# Editing a nanobody against a bacterial GNAT acetyltransferase

The starting design is a 114-residue nanobody that sits against a helical face of a bacterial GNAT family N-acetyltransferase, reaching the chain's first residues and a nearby loop. All structures and effects on binding here come from computer prediction, and none has been measured.

Target sequence: MHLRPAGPDDAPALARLSGEFGYSEEVAPLRERLFALLRQADQTLWLAEEDGEVLGWMNARINHQLESPPHAEITGLVVTAQRRSQGIGAALVAQAEHWARERGLGELRVRSRLERTLAHAFYRRQGYAELKSQRCFGKAL

Starting nanobody: QVQLVESGGGLVQVGGSLRLSCVVSGSVSSLILMGWYRQAPGKRREMVADIFSGGSAYYAGSVKGRFTISRDNAKKTSYLQMNNVKPEDTGVYYCRLLSGIWYWGQGTQVTVSS

Co-folded model of the target and the binder:
Amino acid sequence: MHLRPAGPDDAPALARLSGEFGYSEEVAPLRERLFALLRQADQTLWLAEEDGEVLGWMNARINHQLESPPHAEITGLVVTAQRRSQGIGAALVAQAEHWARERGLGELRVRSRLERTLAHAFYRRQGYAELKSQRCFGKAL
Amino acid sequence: QVQLVESGGGLVQVGGSLRLSCVVSGSVSSLILMGWYRQAPGKRREMVADIFSGGSAYYAGSVKGRFTISRDNAKKTSYLQMNNVKPEDTGVYYCRLLSGIWYWGQGTQVTVSS
Repeated sequence: MHLRPAGPDDAPALARLSGEFGYSEEVAPLRERLFALLRQADQTLWLAEEDGEVLGWMNARINHQLESPPHAEITGLVVTAQRRSQGIGAALVAQAEHWARERGLGELRVRSRLERTLAHAFYRRQGYAELKSQRCFGKAL
Repeated sequence: QVQLVESGGGLVQVGGSLRLSCVVSGSVSSLILMGWYRQAPGKRREMVADIFSGGSAYYAGSVKGRFTISRDNAKKTSYLQMNNVKPEDTGVYYCRLLSGIWYWGQGTQVTVSS
């Protein structure tokens, strides 16, 4: 198992993983989003791969705010169900931390839904401390 | 039982060199990431270097260009070559291993004399 940056040809494997988590498996729309992400200087997307199979991915970005210094945030972390609890998620988080350090950022954050207690335990094992709880509001425009 | 045993710590003069080794004993299914952290008195433990199974290495900014991490998968060993050491490199150096979960060594003291 090794980590590498995502490339344009990874869209089919990423679409398959999306289907595993209840999202669309359509390759063309995902490829469009992948290309857009790959062009952003403030974002990164890494894959875990073994024997040509993509086992998981991590997406992180830089958050810029008026009232505080910028920080990095993991915006997605996915590991195929068959390979969970084998250190793949921890490796992807370590990669996000290295990416953030290379960019001079002193903090890496991640958000997790309140009911996902297994994810909370996972991040605590990686040395993350709970910062706050928030409600998420949206409006269709 | 998986154990990580550091060796090679000790006293070194400013500008000198030191090589740390970490040997993994016990049965492990994988050596996903091997790394080194350090802790100076009164400070938090901080990352020094990590090396992934594919050979990609990452360094703290304070040691980049001076320290080199390497690994020998056949010997289940990681190495930290410390060159041009500075007083701020003084501390206890801990190796770590990702194999399913994180494993930590007990640490080896490095003291840089001025």

Residues are numbered sequentially along each chain, without an antibody numbering scheme.

In CDR2, the binder's Asp50 hydrogen-bonds to target His98, Tyr58 to Gln95, and Ser53 to the Met1 backbone, while Phe52 lies against target Leu3 and His98. In CDR3, Leu98 covers target Gly87, Ala90 and Ala91, Gly100 makes a backbone hydrogen bond with Gly87, and Trp102 bonds to Gln126. Ile32 in CDR1 meets target Met1 and Gly87, and framework Met47 meets target His98 and Arg101.

Each edit is made in the binder, and each mutant is compared with the reference, the best design up to that point.

## Ile101 to Glu

Changing Ile101 to Glu in CDR3 raises computed binding, and this mutant becomes the reference. Neither side chain keeps a steady contact with the target, so contacts do not explain the gain.

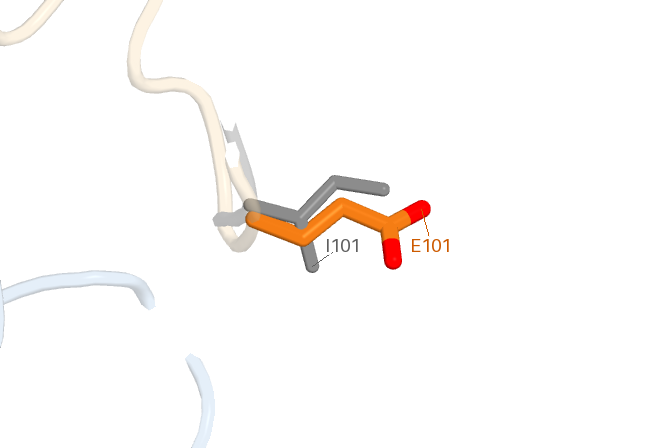
Ile101 to Glu, with the old side chain gray and the new one orange; target residues, blue in the close-ups, are too distant to appear here. In every panel, a dashed line is a polar contact in that particular model; some don't hold up in repeat predictions, and the text doesn't count them.

## Leu98 to Tyr

With Leu98 changed to Tyr, the modelled interaction gets weaker, so leucine stays. The nanobody adopts a different pose. Where leucine covered target Gly87, Ala90 and Ala91, tyrosine lies against target Arg31, Glu32 and Phe35, hydrogen-bonding to Glu32. Its long, polar-tipped ring may fit the original patch poorly.

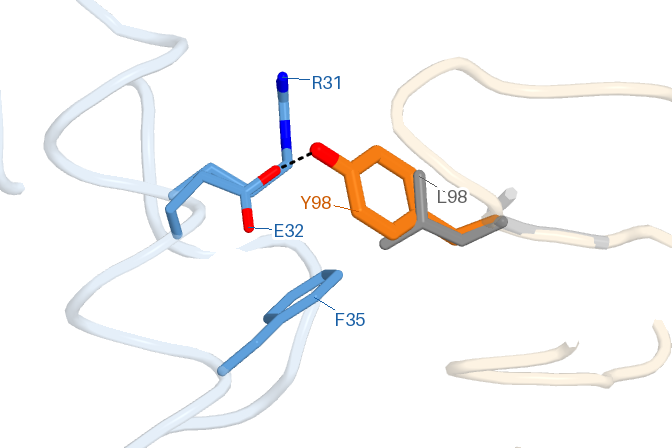
Leu98 to Tyr near target Arg31, Glu32 and Phe35, with the old binder laid onto the new pose.

## Tyr58 to His and Leu98 to Trp

Combining Tyr58 to His with Leu98 to Trp is expected to reduce affinity sharply, and both are discarded. No reliable placement emerges. Histidine may fall short of tyrosine's bond to target Gln95, and tryptophan may crowd the alanine patch, but their effects cannot be separated.

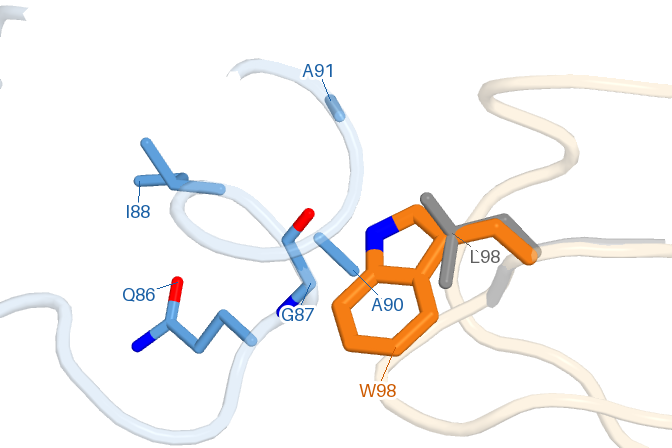
Leu98 to Trp beside target Gly87, Ala90 and Ala91, with the mutant laid onto the earlier pose.

## Leu98 to Ala

Shortening Leu98 to Ala makes computed binding drop steeply, and the reference stands. The nanobody has no dependable pose. Target Gly87, Ala90 and Ala91 offer little side-chain bulk, so the binder probably has to supply it, and a methyl group is too small.

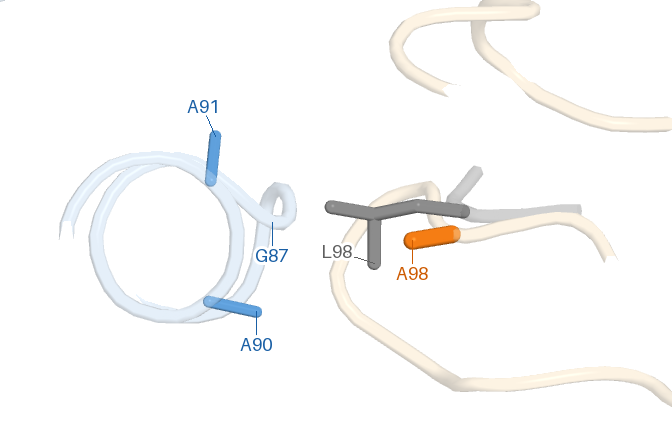
Leu98 to Ala, laid onto the earlier pose beside target Gly87, Ala90 and Ala91.

## Gly54 to Ala and Gly100 to Ile

When Gly54 to Ala in CDR2 accompanies Gly100 to Ile in CDR3, the modelled interface improves. Both enter the reference.

Position 54 only grazes target His2, before and after. Ile100 gives up the backbone bond to target Gly87 and just brushes the Ser85–Gly87 loop, while binder Leu98 also loses contact with Gly87. These losses do not account for the gain. Replacing glycines can stiffen loops, which might help, but neither edit can be credited alone.

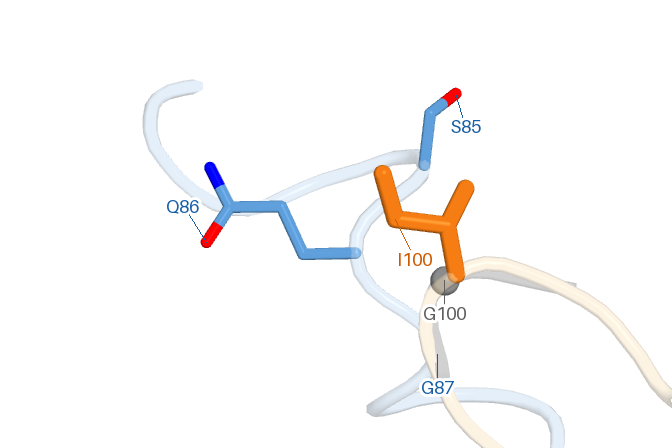
Gly100 to Ile next to target Ser85, Gln86 and Gly87.

## Ser53 to Asn

For Ser53 to Asn, the predicted effect is negative, and serine is retained. Both residues hydrogen-bond to the backbone of target Met1, so the larger amide adds no contact, and the cause of the decline is unclear.

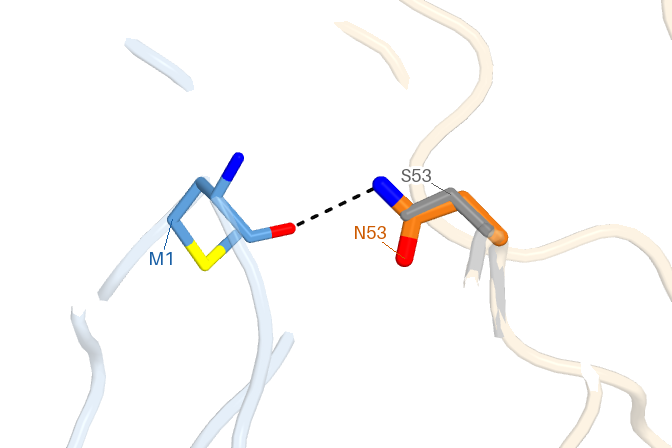
Ser53 to Asn beside target Met1.

## Asp50 to Trp and Phe52 to Ile

Pairing Asp50 to Trp with Phe52 to Ile sends computed binding far down, so neither is kept. The pose becomes uncertain. Both original residues touch target His98, and this mutant removes the hydrogen-bonding carboxylate along with the aromatic ring. Either loss could be responsible.

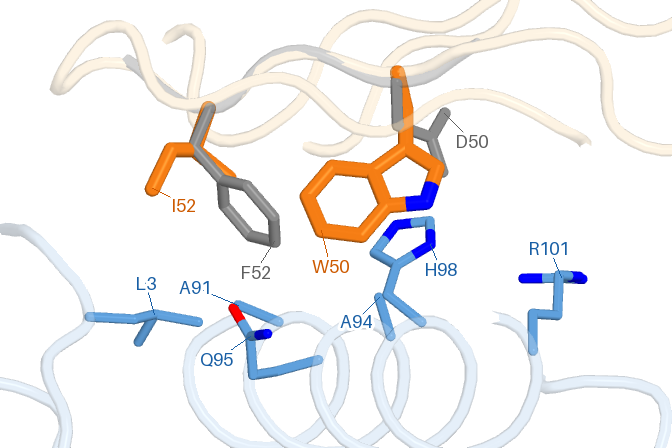
Asp50 to Trp and Phe52 to Ile, laid onto the earlier pose near target Leu3, Ala91, His98 and Arg101.

## Asp50 to Glu and Leu98 to Glu

With Asp50 to Glu and Leu98 to Glu together, the modelled interface deteriorates badly, and the reference is unchanged. No trustworthy complex is predicted. Glu50 keeps its charge but may overshoot target His98, while Glu98 would press a charge against nonpolar Ala90 and Ala91. The pairing leaves each edit's share unknown.

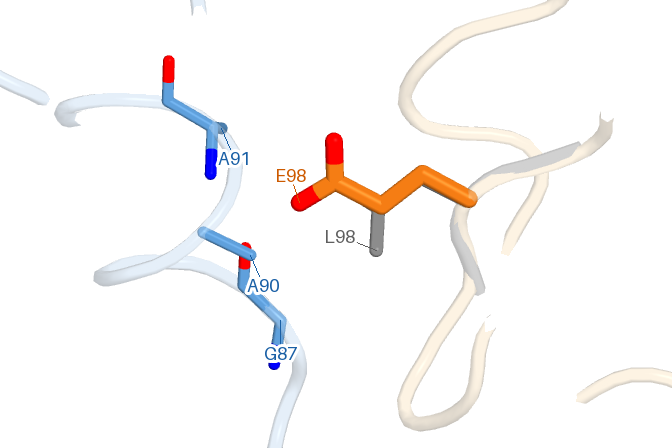
Leu98 to Glu near target Gly87, Ala90 and Ala91, with the mutant laid onto the earlier pose.

## Leu98 to Pro

Changing Leu98 to Pro is expected to reduce affinity greatly and is rejected. The nanobody cannot be placed with confidence. Proline probably lacks leucine's reach toward target Ala90 and Ala91, and its ring may also distort the base of CDR3.

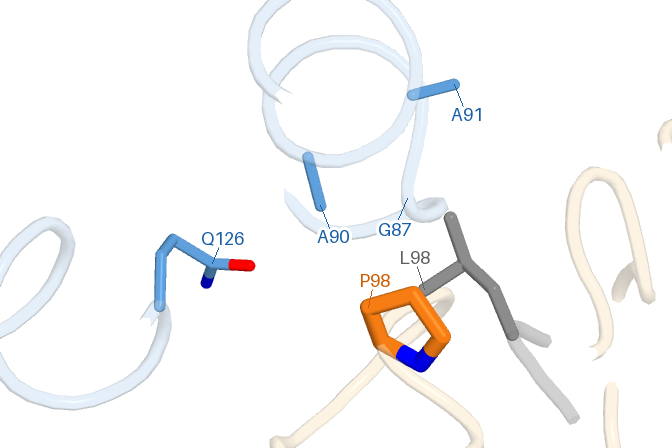
Leu98 to Pro with target Gly87, Ala90, Ala91 and Gln126.

## Tyr58 to Trp

After Tyr58 to Trp, computed binding goes down, so tyrosine remains. Tyrosine hydrogen-bonds to target Gln95 and rests against His98. Tryptophan spreads across target Trp46, Gln95, His98 and Glu102 but loses that bond. Here a well-placed polar group seems to matter more than broader coverage.

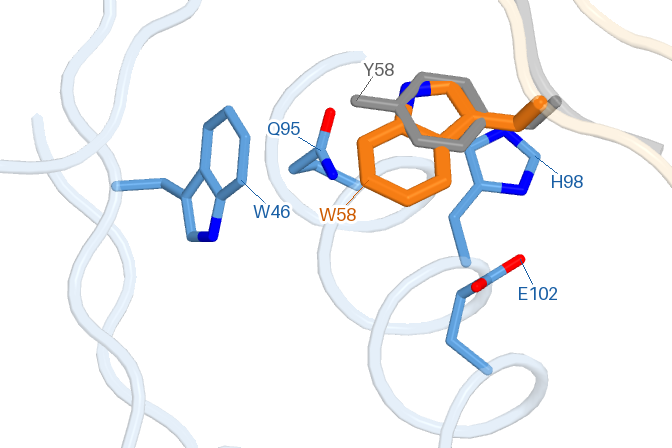
Tyr58 to Trp among target Trp46, Gln95, His98 and Glu102.

## Ile100 to Asp

Changing Ile100 to Asp is expected to enhance affinity, and aspartate joins the reference. Both residues merely skim target Ser85, Gln86 and Gly87, and binder Phe52 loses a contact with target Ala91. No new contact explains the result, though a charged group may suit this lightly covered position better than a hydrophobic one.

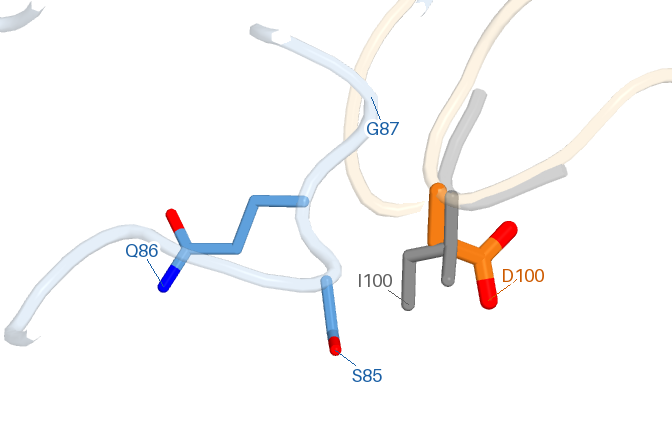
Ile100 to Asp alongside target Ser85, Gln86 and Gly87.

## Ser53 to Asn with Asp100 present

On this reference, Ser53 to Asn leaves computed binding about the same and is not adopted. Serine now only brushes target Met1, and asparagine restores the hydrogen bond to its backbone. Recovering that bond may offset whatever asparagine cost before, a reminder that an edit's effect depends on its background.

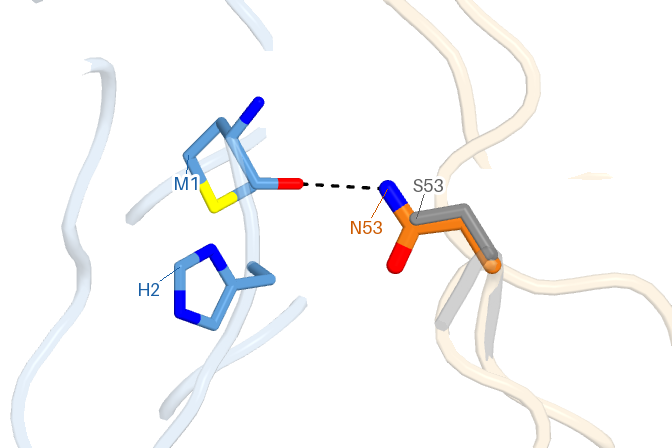
Ser53 to Asn near target Met1 and His2.

## Phe52 to Val

Phe52 to Val makes the modelled interaction much weaker, so phenylalanine stays. No convincing pose remains. The ring spans target Leu3 and His98, a distance that short, branched valine probably cannot cover. The isoleucine tried earlier may share this limitation.

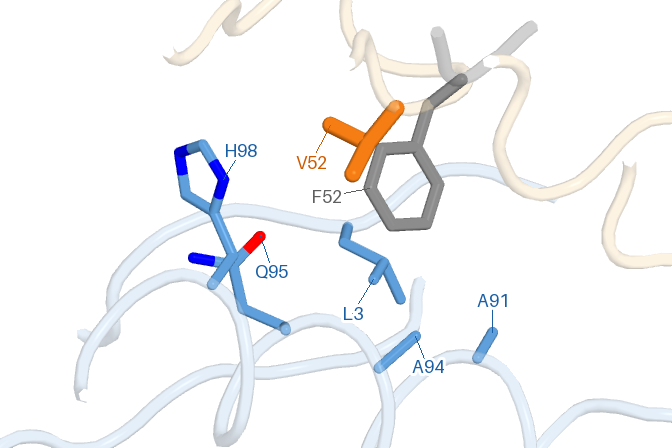
Phe52 to Val facing target Leu3, Ala91, Gln95 and His98.

## Asp50 to Tyr and Leu98 to Asn

For Asp50 to Tyr combined with Leu98 to Asn, the predicted effect is strongly negative, and both are dropped. The model finds no secure placement. Tyrosine puts a bulky ring where a small acid met target His98, and asparagine offers a polar amide to the alanine patch. Either could be a poor match.

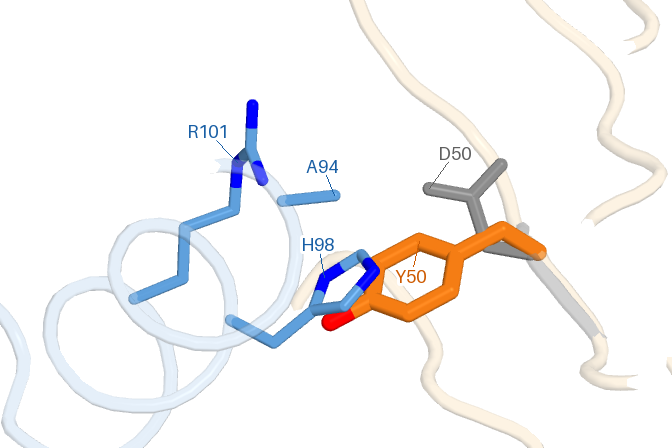
Asp50 to Tyr, laid onto the earlier pose near target Ala94, His98 and Arg101.

## Ala54 to Thr

Ala54 to Thr has essentially no predicted effect, and alanine is kept. Threonine sits against target His2, which alanine only grazes, but closer contact at this edge apparently adds little.

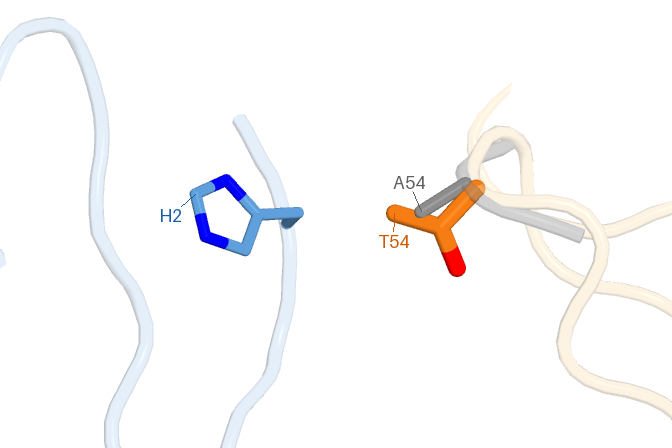
Ala54 to Thr beside target His2.

## Ile32 to Gln and Ser99 to Tyr

With Ile32 to Gln in CDR1 and Ser99 to Tyr in CDR3, computed binding falls a long way. Neither is carried forward.

Gln32 keeps isoleucine's contact with target Met1 but loses Gly87. Tyr99, like serine, hardly reaches target Gln86 and Gly87. Elsewhere, binder Met47 gains contact with target His98, Phe52 with Gln95, and Asp100 forms a backbone bond with Gly87. Losing isoleucine's nonpolar cover might matter, but the contacts explain so large a drop poorly, and neither edit is isolated.

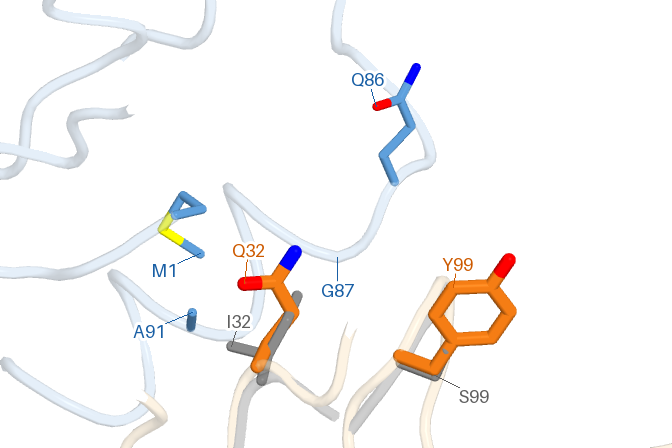
Ile32 to Gln and Ser99 to Tyr around target Met1, Gln86, Gly87 and Ala91.

## Asp50 to Leu

On changing Asp50 to Leu, the modelled interface deteriorates severely, and aspartate is retained. The prediction gives no reliable pose. Leucine is similar in shape, but its side chain cannot hydrogen-bond to target His98. As a lone edit, it suggests that aspartate's polar chemistry matters in its own right.

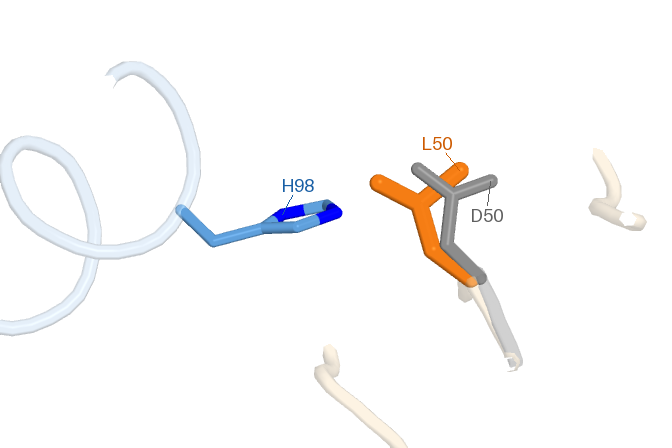
Asp50 to Leu next to target His98, with the mutant laid onto the earlier pose.

## The resulting design

The best design overall differs from the start by Gly54 to Ala, Gly100 to Asp (by way of Ile) and Ile101 to Glu. Its computed binding is far better, and its interface is predicted with confidence.

Final nanobody: QVQLVESGGGLVQVGGSLRLSCVVSGSVSSLILMGWYRQAPGKRREMVADIFSAGSAYYAGSVKGRFTISRDNAKKTSYLQMNNVKPEDTGVYYCRLLSDEWYWGQGTQVTVSS

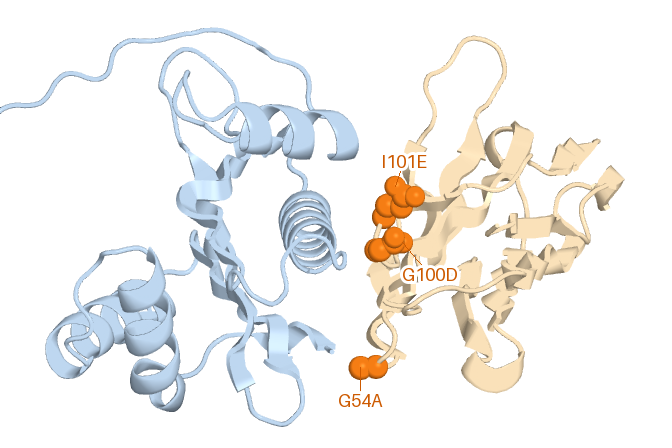
The whole final complex, with the target pale blue, the binder pale orange and side chains that differ from the start as orange spheres.

## What this target wants from a binder

The predictions favor surrounding target His98 with a short acid at binder position 50, a phenylalanine at 52 that also reaches target Leu3, and a tyrosine at 58 that bonds to target Gln95. Over target Ala90 and Ala91, they favor a medium-sized hydrophobic side chain at binder position 98, where every replacement for leucine fares worse, alone or paired.

Binder Ile32 against target Met1 and Gly87, Met47 against Arg101, and Trp102 bonding to Gln126 complete the modelled interface, though none is tested individually.

The predicted gains come from the margins, notably acidic residues at binder positions 100 and 101, which make little or no contact. The predictions argue against removing the acid at 50, shrinking the ring at 52, enlarging it at 58, or changing the size or character of 98. Added contacts alone are no sign of stronger computed binding.